A tryptophan on a helix, flanked by a leucine and several acidic residues, is the most distinctive feature of the site examined here. It belongs to the target, a DUF309 domain-containing protein from Cyanophyceae, against which a nanobody was varied step by step. All structures and binding changes were computed, not measured in the laboratory.

The target sequence was: MLPDHLSSDDWPPAFWLGVEQFNQQEFYACHDTLEAIWLEAADPQRTFYQGILQIAVALYHLSNHNWQGAVTLLGEGLHRLSHYPNDYANLDLDRFREDCYTLLQALQPLGPDTLAGWLPQWQATHPLPRLVTASPGQPC

The starting nanobody was: QVQLQESGGGLVQPGGSLRLSCAASGDTSSISRMGWYRQSPGKQRELVATIKSDGSTKHVYSVKGRFTISRENAKNAWYLQMNSLKPEDTGVYYCHAISLIPSESWGQGTQVTVSS

Predicted complex (target, then binder):
Amino acid sequence: MLPDHLSSDDWPPAFWLGVEQFNQQEFYACHDTLEAIWLEAADPQRTFYQGILQIAVALYHLSNHNWQGAVTLLGEGLHRLSHYPNDYANLDLDRFREDCYTLLQALQPLGPDTLAGWLPQWQATHPLPRLVTASPGQPC
Amino acid sequence: QVQLQESGGGLVQPGGSLRLSCAASGDTSSISRMGWYRQSPGKQRELVATIKSDGSTKHVYSVKGRFTISRENAKNAWYLQMNSLKPEDTGVYYCHAISLIPSESWGQGTQVTVSS
């Protein structure tokens, strides 16, 4: 019996570095870290990495007031992540997707000229999405 | 939209060499990374080598020391020099480009066959 080289519990160390970078809002560094493992990954992990990557780049664009980049990549990343279980990679992916979707809904009506004025007010009451561990014992 | 076209594939004996070329056209100004992937029958497409716009390269372990990726910055062209070819290198080789994630582009593929 051959071992499974890429089970849901056998993630490369660089994936966890990328998660840490994401949660510290180091979105450009997160992008670089996850891109490196994404290039060599096979599905189902490859598309998962791409979804997280896209959201990291989206949040990078958000911080630079690039409305179109933020909306586009947030939507595309959410679409890719929609195919995964709520606790994939032992992360609370359900909460992450919900927080990203709430942000996307708030962004979509703004347009490029209103983002810079809007963002500080939004962030005062809405922390940026985070990748946190799933609750123990939850079924897939 | 970026279009990629590979050339240089073919039949070669074990120990031989081939040089693959990829030409990019279309909206090429934002390409940040180029790569070569390959697909053997019955397997998923796998990375072979990649090169960033700053010239830094990465080669997967199975080809390190035998294959070299390079880029001609002025021509929007990338190359894979393949030396000491083995039957295990047989497959369809795809050119790959990344333009400001999420935009990735693929060529149509070029066949490389290593056999006596």
């Amino acid at each position: 019996m051959l071992p499974d080289h890429l089970s849901s519990d056998d993630w490369p160390p660089a994936f966890w570095l990328g998660v840490e970078q994401f949660n510290q809002q180091e979105f450009y560094a997160c992008h670089d870290t996850l891109e490196a493992i994404w290039l060599e990954a096979a599905d189902p992990q490859r598309t998962f990495y791409q979804g997280i990557l896209q959201i990291a780049v989206a949040l990078y664009h958000l911080s630079n007031h690039n409305w179109q980049g933020a909306v586009t990549l947030l939507g595309e990343g959410l679409h890719r992540l929609s195919h995964y279980p709520n606790d994939y990679a032992n992360l609370d992916l359900d909460r992450f997707r919900e927080d990203c979707y709430t942000l996307l809904q708030a962004l979509q009506p703004l347009g490029p000229d209103t983002l810079a004025g809007w963002l500080p007010q939004w962030q005062a009451t809405h922390p940026l999405p985070r990748l946190v561990t799933a609750s123990p014992g939850q079924p897939c | 939209q970026v279009q990629l076209q590979e050339s240089g594939g073919g039949l070669v004996q074990p120990g031989g060499s081939l040089r693959l070329s990829c030409a990019a056209s279309g909206d090429t100004s934002s390409i940040s990374r180029m790569g070569w992937y390959r697909q053997s029958p019955g397997k998923q497409r796998e990375l072979v080598a990649t090169i960033k716009s700053d010239g830094s390269t990465k080669h997967v372990y199975s080809v390190k020391g035998r294959f070299t990726i390079s880029r001609e910055n002025a021509k929007n062209a990338w190359y894979l020099q393949m030396n000491s070819l083995k039957p295990e290198d047989t497959g369809v080789y795809y050119c790959h480009a990344i333009s400001l994630i999420p935009s990735e582009s693929w060529g149509q593929g070029t066949q490389v066959t290593v056999s006596s």

Residues were numbered sequentially along each chain, not by an antibody scheme. Initially, the target's Trp38 lay against Ile98 and Glu104 of the binder's CDR3 loop, and its Leu39 was met by the binder's Arg33, Tyr37 and Leu47. Each candidate was made by mutating the best nanobody so far, termed the template.

K58F, in CDR2, decreased predicted affinity. Lys58 had formed a salt bridge with the target's Glu40, which a phenyl ring cannot do. The candidate could not be placed reliably, however, so its contacts remained uncertain.

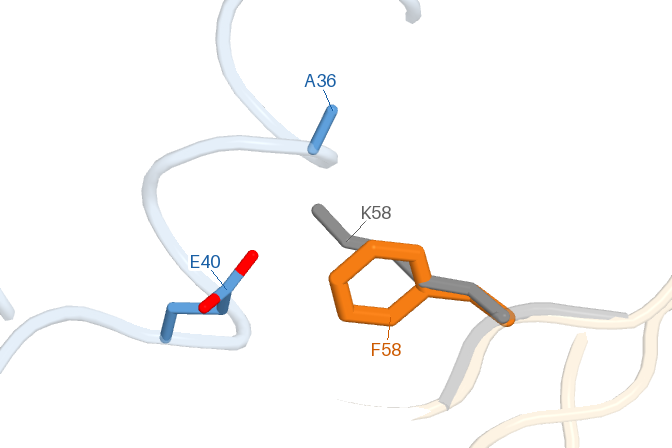
K58F is laid onto the template's pose near target Ala36 and Glu40, with the old side chain gray, the new one orange and target residues blue. In every panel, a dashed line is a polar contact in that particular model; the text goes by what most predictions agree on, which may be fewer bonds.

P102A/S103R, in CDR3, increased predicted affinity and became the template. Pro102 had rested on the target's Gln54 and Leu73, whereas Ala102 made a backbone hydrogen bond to its Gln50. Ser103 had lacked a steady partner, and Arg103 formed a salt bridge with target Glu76. Both a backbone freed from the proline ring and a complementary charge could have helped, but their effects were not separated.

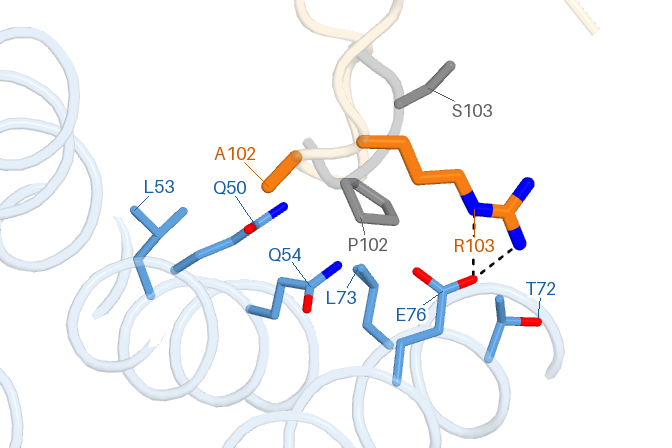
P102A/S103R is shown with target Gln50, Gln54, Leu73 and Glu76.

K58Y left predicted affinity essentially unchanged and was not retained. Tyrosine replaced the salt bridge to target Glu40 with a hydrogen bond and packing against the same residue. Its hydroxyl may explain why it was tolerated beside a carboxylate when phenylalanine had not been.

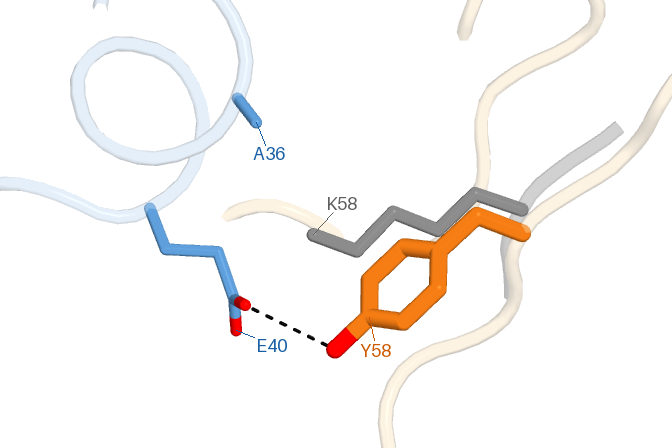
K58Y is shown beside target Ala36 and Glu40.

With E104M, in CDR3, predicted affinity decreased sharply. Glu104 had lain against the target's Trp38 while pairing with its Arg46. Methionine offers a flexible chain but no charge, which suggested that the salt bridge mattered, although no dependable pose was obtained to support this.

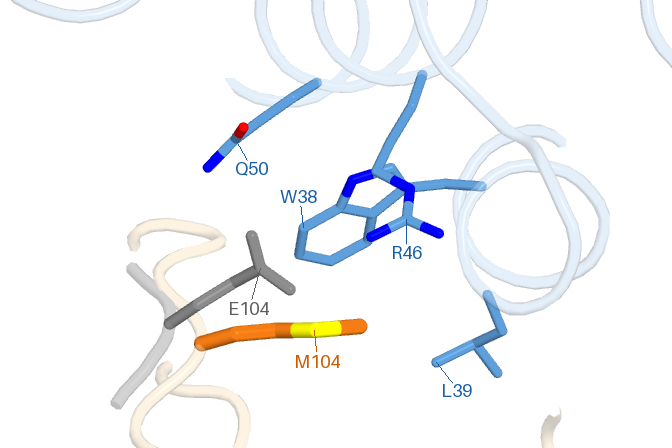
E104M is shown with target Trp38, Leu39, Arg46 and Gln50.

The CDR3 mutation I101Q increased predicted affinity and was carried forward. Glutamine preserved the isoleucine's contact with target Leu73 and added a backbone hydrogen bond to target Gln54, while the binder's Ala102 settled against target Trp38. Because the gains involved the backbone and a neighbour, they probably reflected better seating of the loop.

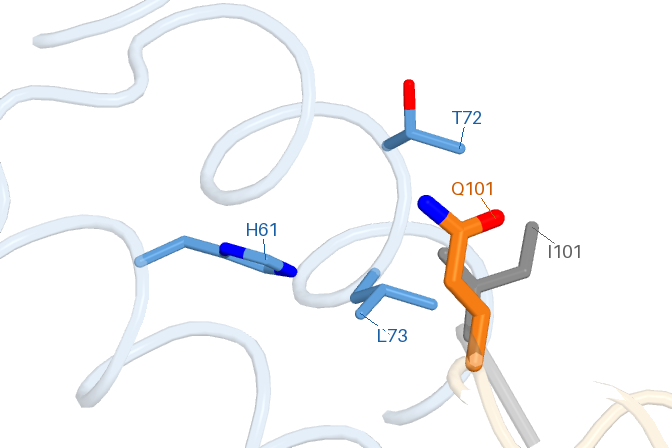
I101Q appears with target His61, Thr72 and Leu73.

E104M, repeated on this template, again caused a large decrease in predicted affinity. The glutamate's contacts with target Trp38 and Arg46 gave way to an uncertain binding mode, so the improvement nearby had apparently not made it dispensable.

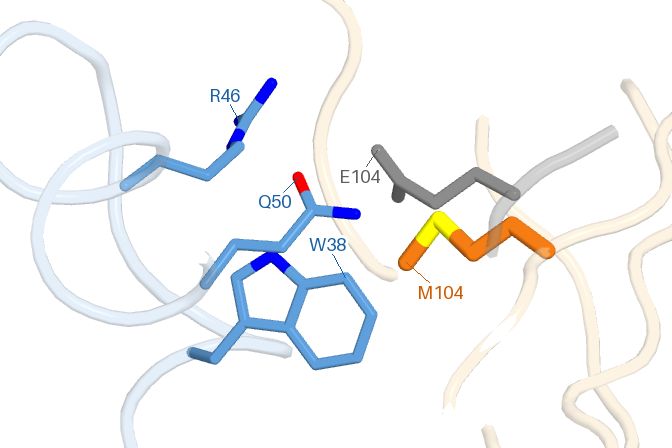
E104M is drawn beside target Trp38, Arg46 and Gln50.

Predicted affinity also decreased steeply with E104P, for which no trustworthy complex emerged. Proline removed the charge facing target Arg46, as methionine had, and its ring may also have constrained the loop beside target Trp38.

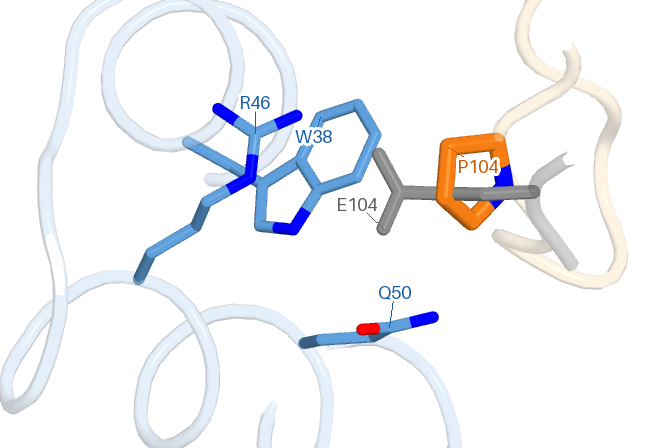
E104P is shown with target Trp38, Arg46 and Gln50.

K58Y, tested now in the presence of Gln101, made no appreciable difference to predicted affinity. A hydrogen bond and packing against target Glu40 once more stood in for the salt bridge, and the template kept its lysine.

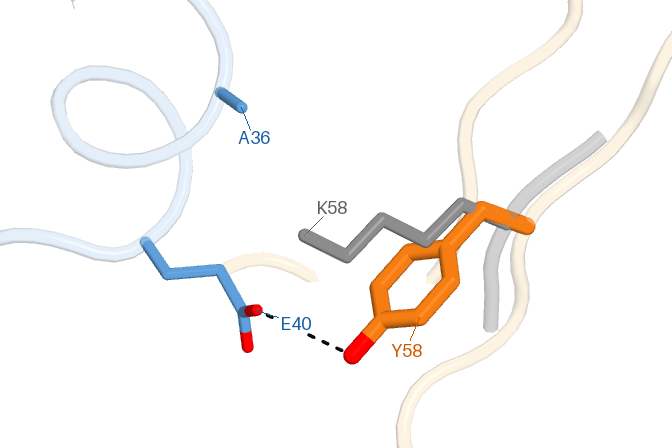
K58Y appears next to target Ala36 and Glu40.

E104R greatly decreased predicted affinity. Arginine still lay against target Trp38 and hydrogen-bonded to its backbone, but the salt bridge to target Arg46 was gone. In the binder's framework, Tyr37 lost its hold on Arg46 and Leu47 parted from target Leu39. New contacts from binder Thr50 to Leu39 and from binder Lys52 to target Asp32 did not compensate. All three replacements of Glu104 thus pointed to a need for negative charge opposite Arg46.

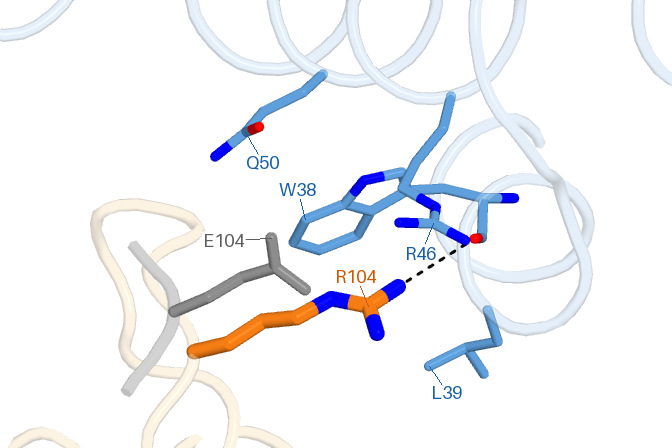
E104R is shown among target Trp38, Leu39, Arg46 and Gln50.

L100F, in CDR3, greatly increased predicted affinity and gave a new template. Leucine had only grazed the target's His31 and Val57. Phenylalanine packed against both, reached target Tyr28 and Tyr60, and made a backbone hydrogen bond to His31. The larger, flat ring presumably filled an aromatic recess that leucine had left partly empty, outweighing the loss of packing between binder Tyr37 and target Arg46.

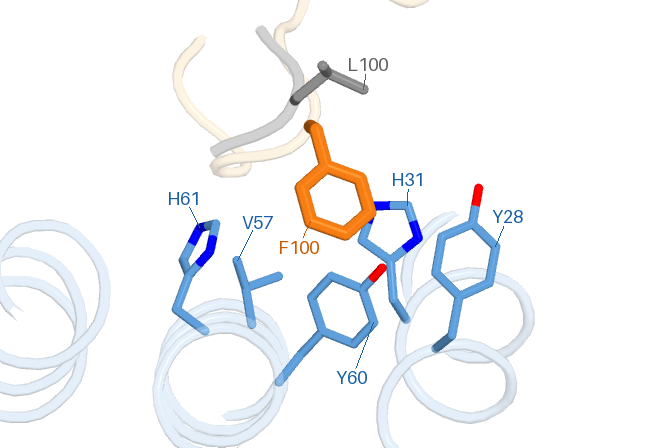
L100F is shown with target Tyr28, His31, Val57 and Tyr60.

Predicted affinity held steady with K58N, which was not adopted. The short, neutral asparagine scarcely reached target Glu40, implying that the lysine's salt bridge contributed little and that a polar group sufficed there.

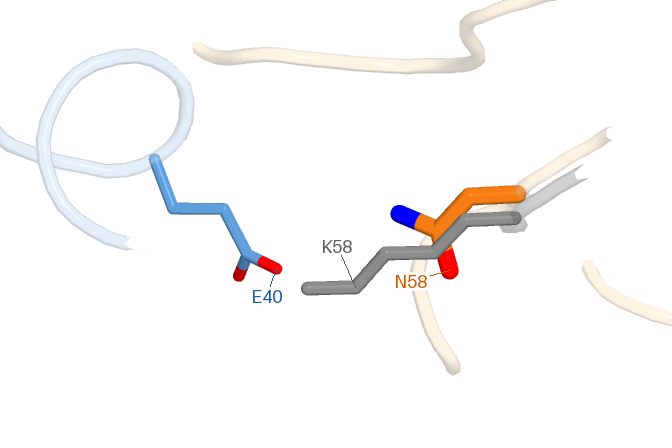
K58N is drawn opposite target Glu40.

R33N, in CDR1, likewise left predicted affinity about level, and the template stood. Arg33 had paired with target Glu35 and leaned on target Leu39, while asparagine only brushed them. This salt bridge also seemed expendable, perhaps because the attraction barely repaid the cost of drawing two charges out of water.

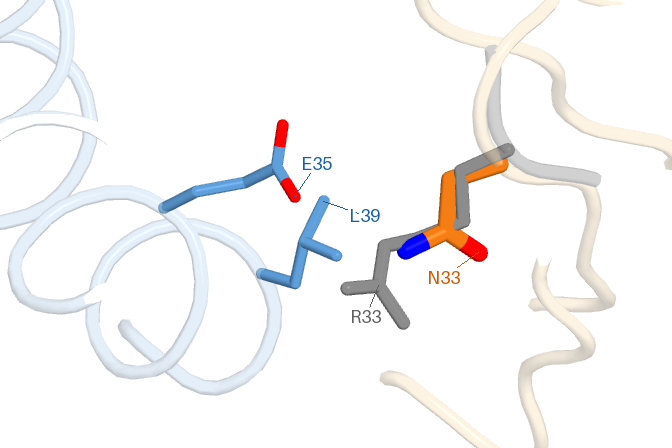
R33N appears with target Glu35 and Leu39.

R33I/I98Y, spanning CDR1 and CDR3, produced a large decrease in predicted affinity. Ile33 touched target Glu35 and Leu39 without a salt bridge. Tyr98 kept the former isoleucine's contacts with target Glu35 and Trp38, but left Leu39 and hydrogen-bonded to target His31. Despite some new packing elsewhere, the binder's Phe100 and Gln101 lost their backbone hydrogen bonds, and its Ala102 came away from Trp38. The bulky tyrosine may have displaced the loop, though neither mutation was tested alone.

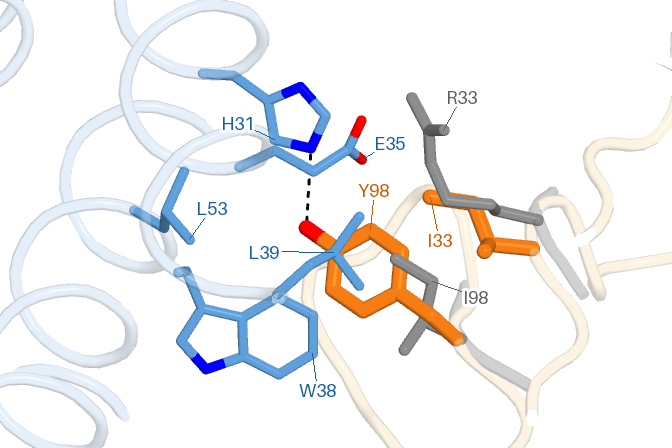
R33I/I98Y is shown with target His31, Glu35, Trp38 and Leu39.

The CDR3 mutation A102S decreased predicted affinity severely. Serine kept the backbone hydrogen bond to target Gln50 but exchanged alanine's packing against target Trp38 and Leu53 for a hydrogen bond to target His31. The binder's Phe100 meanwhile lost its contacts with His31 and Tyr28. A single hydroxyl thus appeared to suit the nonpolar niche poorly and to compete for a neighbour's partner.

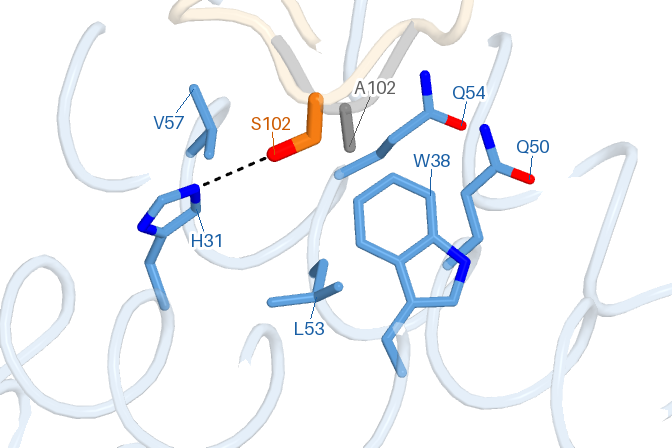
A102S is drawn with target His31, Trp38, Gln50 and Leu53.

For F100E/Q101A, predicted affinity decreased. Glu100 touched target Val57 and hydrogen-bonded to target His61, but gave up the phenylalanine's contacts with Tyr28, His31 and Tyr60. Ala101 retained the backbone bond to target Gln54 and the contact with Leu73, and added packing against Gln54 and Val57. Loss of the ring was a plausible cause, unredeemed by scattered gains elsewhere, but the paired change could not establish it.

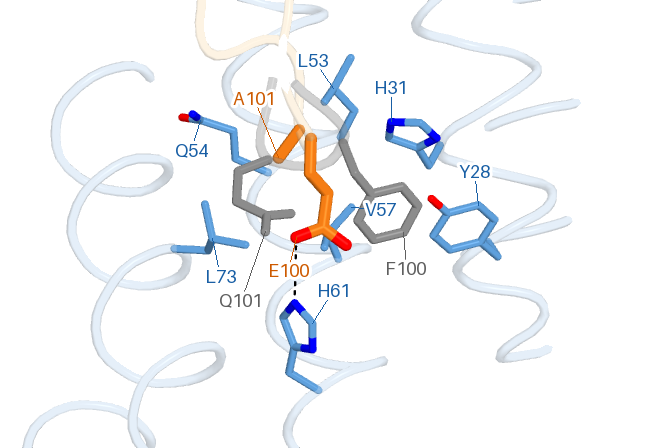
F100E/Q101A appears with target Tyr28, His31, Gln54, Val57, His61 and Leu73.

Q101G also led to a decrease in predicted affinity. Glycine maintained the backbone bond to target Gln54 but had no side chain to lay against target Leu73. The binder's Arg103 took up contact with that leucine, and its Phe100 gained target His61 while losing the backbone bond to target His31. A side chain at position 101 may therefore help to steady the loop.

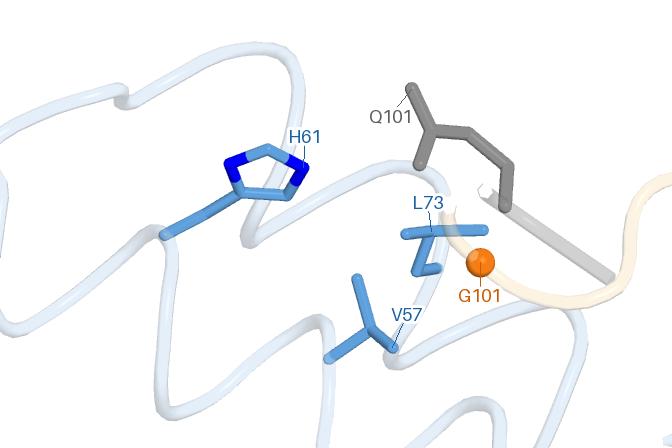
Q101G is shown near target Val57, His61 and Leu73.

K58R/I98L, in CDR2 and CDR3, decreased predicted affinity. Arg58 kept the salt bridge to target Glu40, packed against it and added a hydrogen bond to the backbone of target Ala36. Leu98 still met target Glu35 and Trp38 but no longer Leu39. Isoleucine's branching may fit this surface better, although the arginine could not be excluded as the cause.

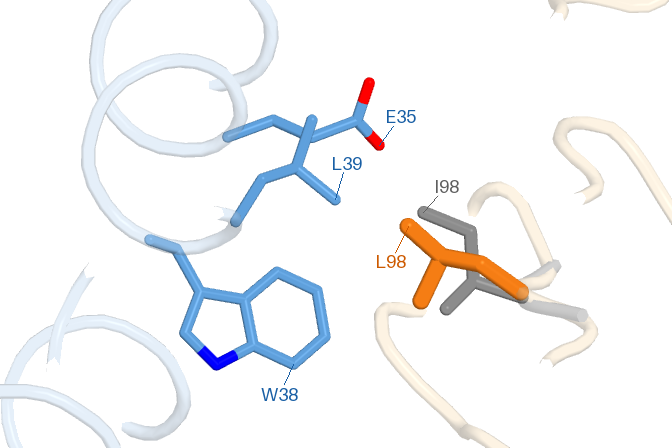
I98L is shown with target Glu35, Trp38 and Leu39.

The best design overall carried L100F/I101Q/P102A/S103R. Its interface was modelled with confidence, and its predicted affinity was far above that of the starting nanobody.

Its sequence was: QVQLQESGGGLVQPGGSLRLSCAASGDTSSISRMGWYRQSPGKQRELVATIKSDGSTKHVYSVKGRFTISRENAKNAWYLQMNSLKPEDTGVYYCHAISFQARESWGQGTQVTVSS

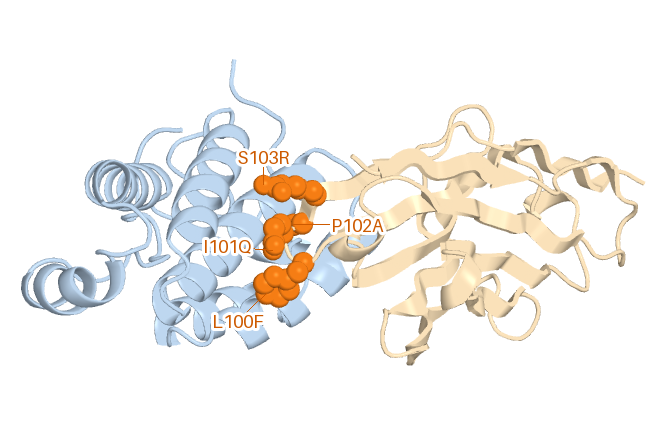
The whole final complex is shown with the target pale blue, the binder pale orange and the side chains that differ from the start as orange spheres.

Taken together, the predictions favored a binder whose CDR3 carried the interface, supported by framework Tyr37 and Leu47 around target Leu39. The clearest preferences were for phenylalanine at position 100, among the target's Tyr28, His31, Val57 and Tyr60; a small nonpolar residue at 102, against its Trp38 and Leu53; and glutamate at 104, opposite its Arg46. Glutamine was preferred at 101, within a stretch that bonded to the target through its backbone. Arginine at 103, facing target Glu76, and isoleucine at 98 were also favored, though only on the evidence of paired mutations. Binder positions 33 and 58 accepted neutral polar replacements without benefit. The predictions weighed against removing or reversing the charge at 104, a hydroxyl at 102, glycine at 101 and phenylalanine at 58, and more generally against hydrogen bonds gained at the expense of the loop's packing.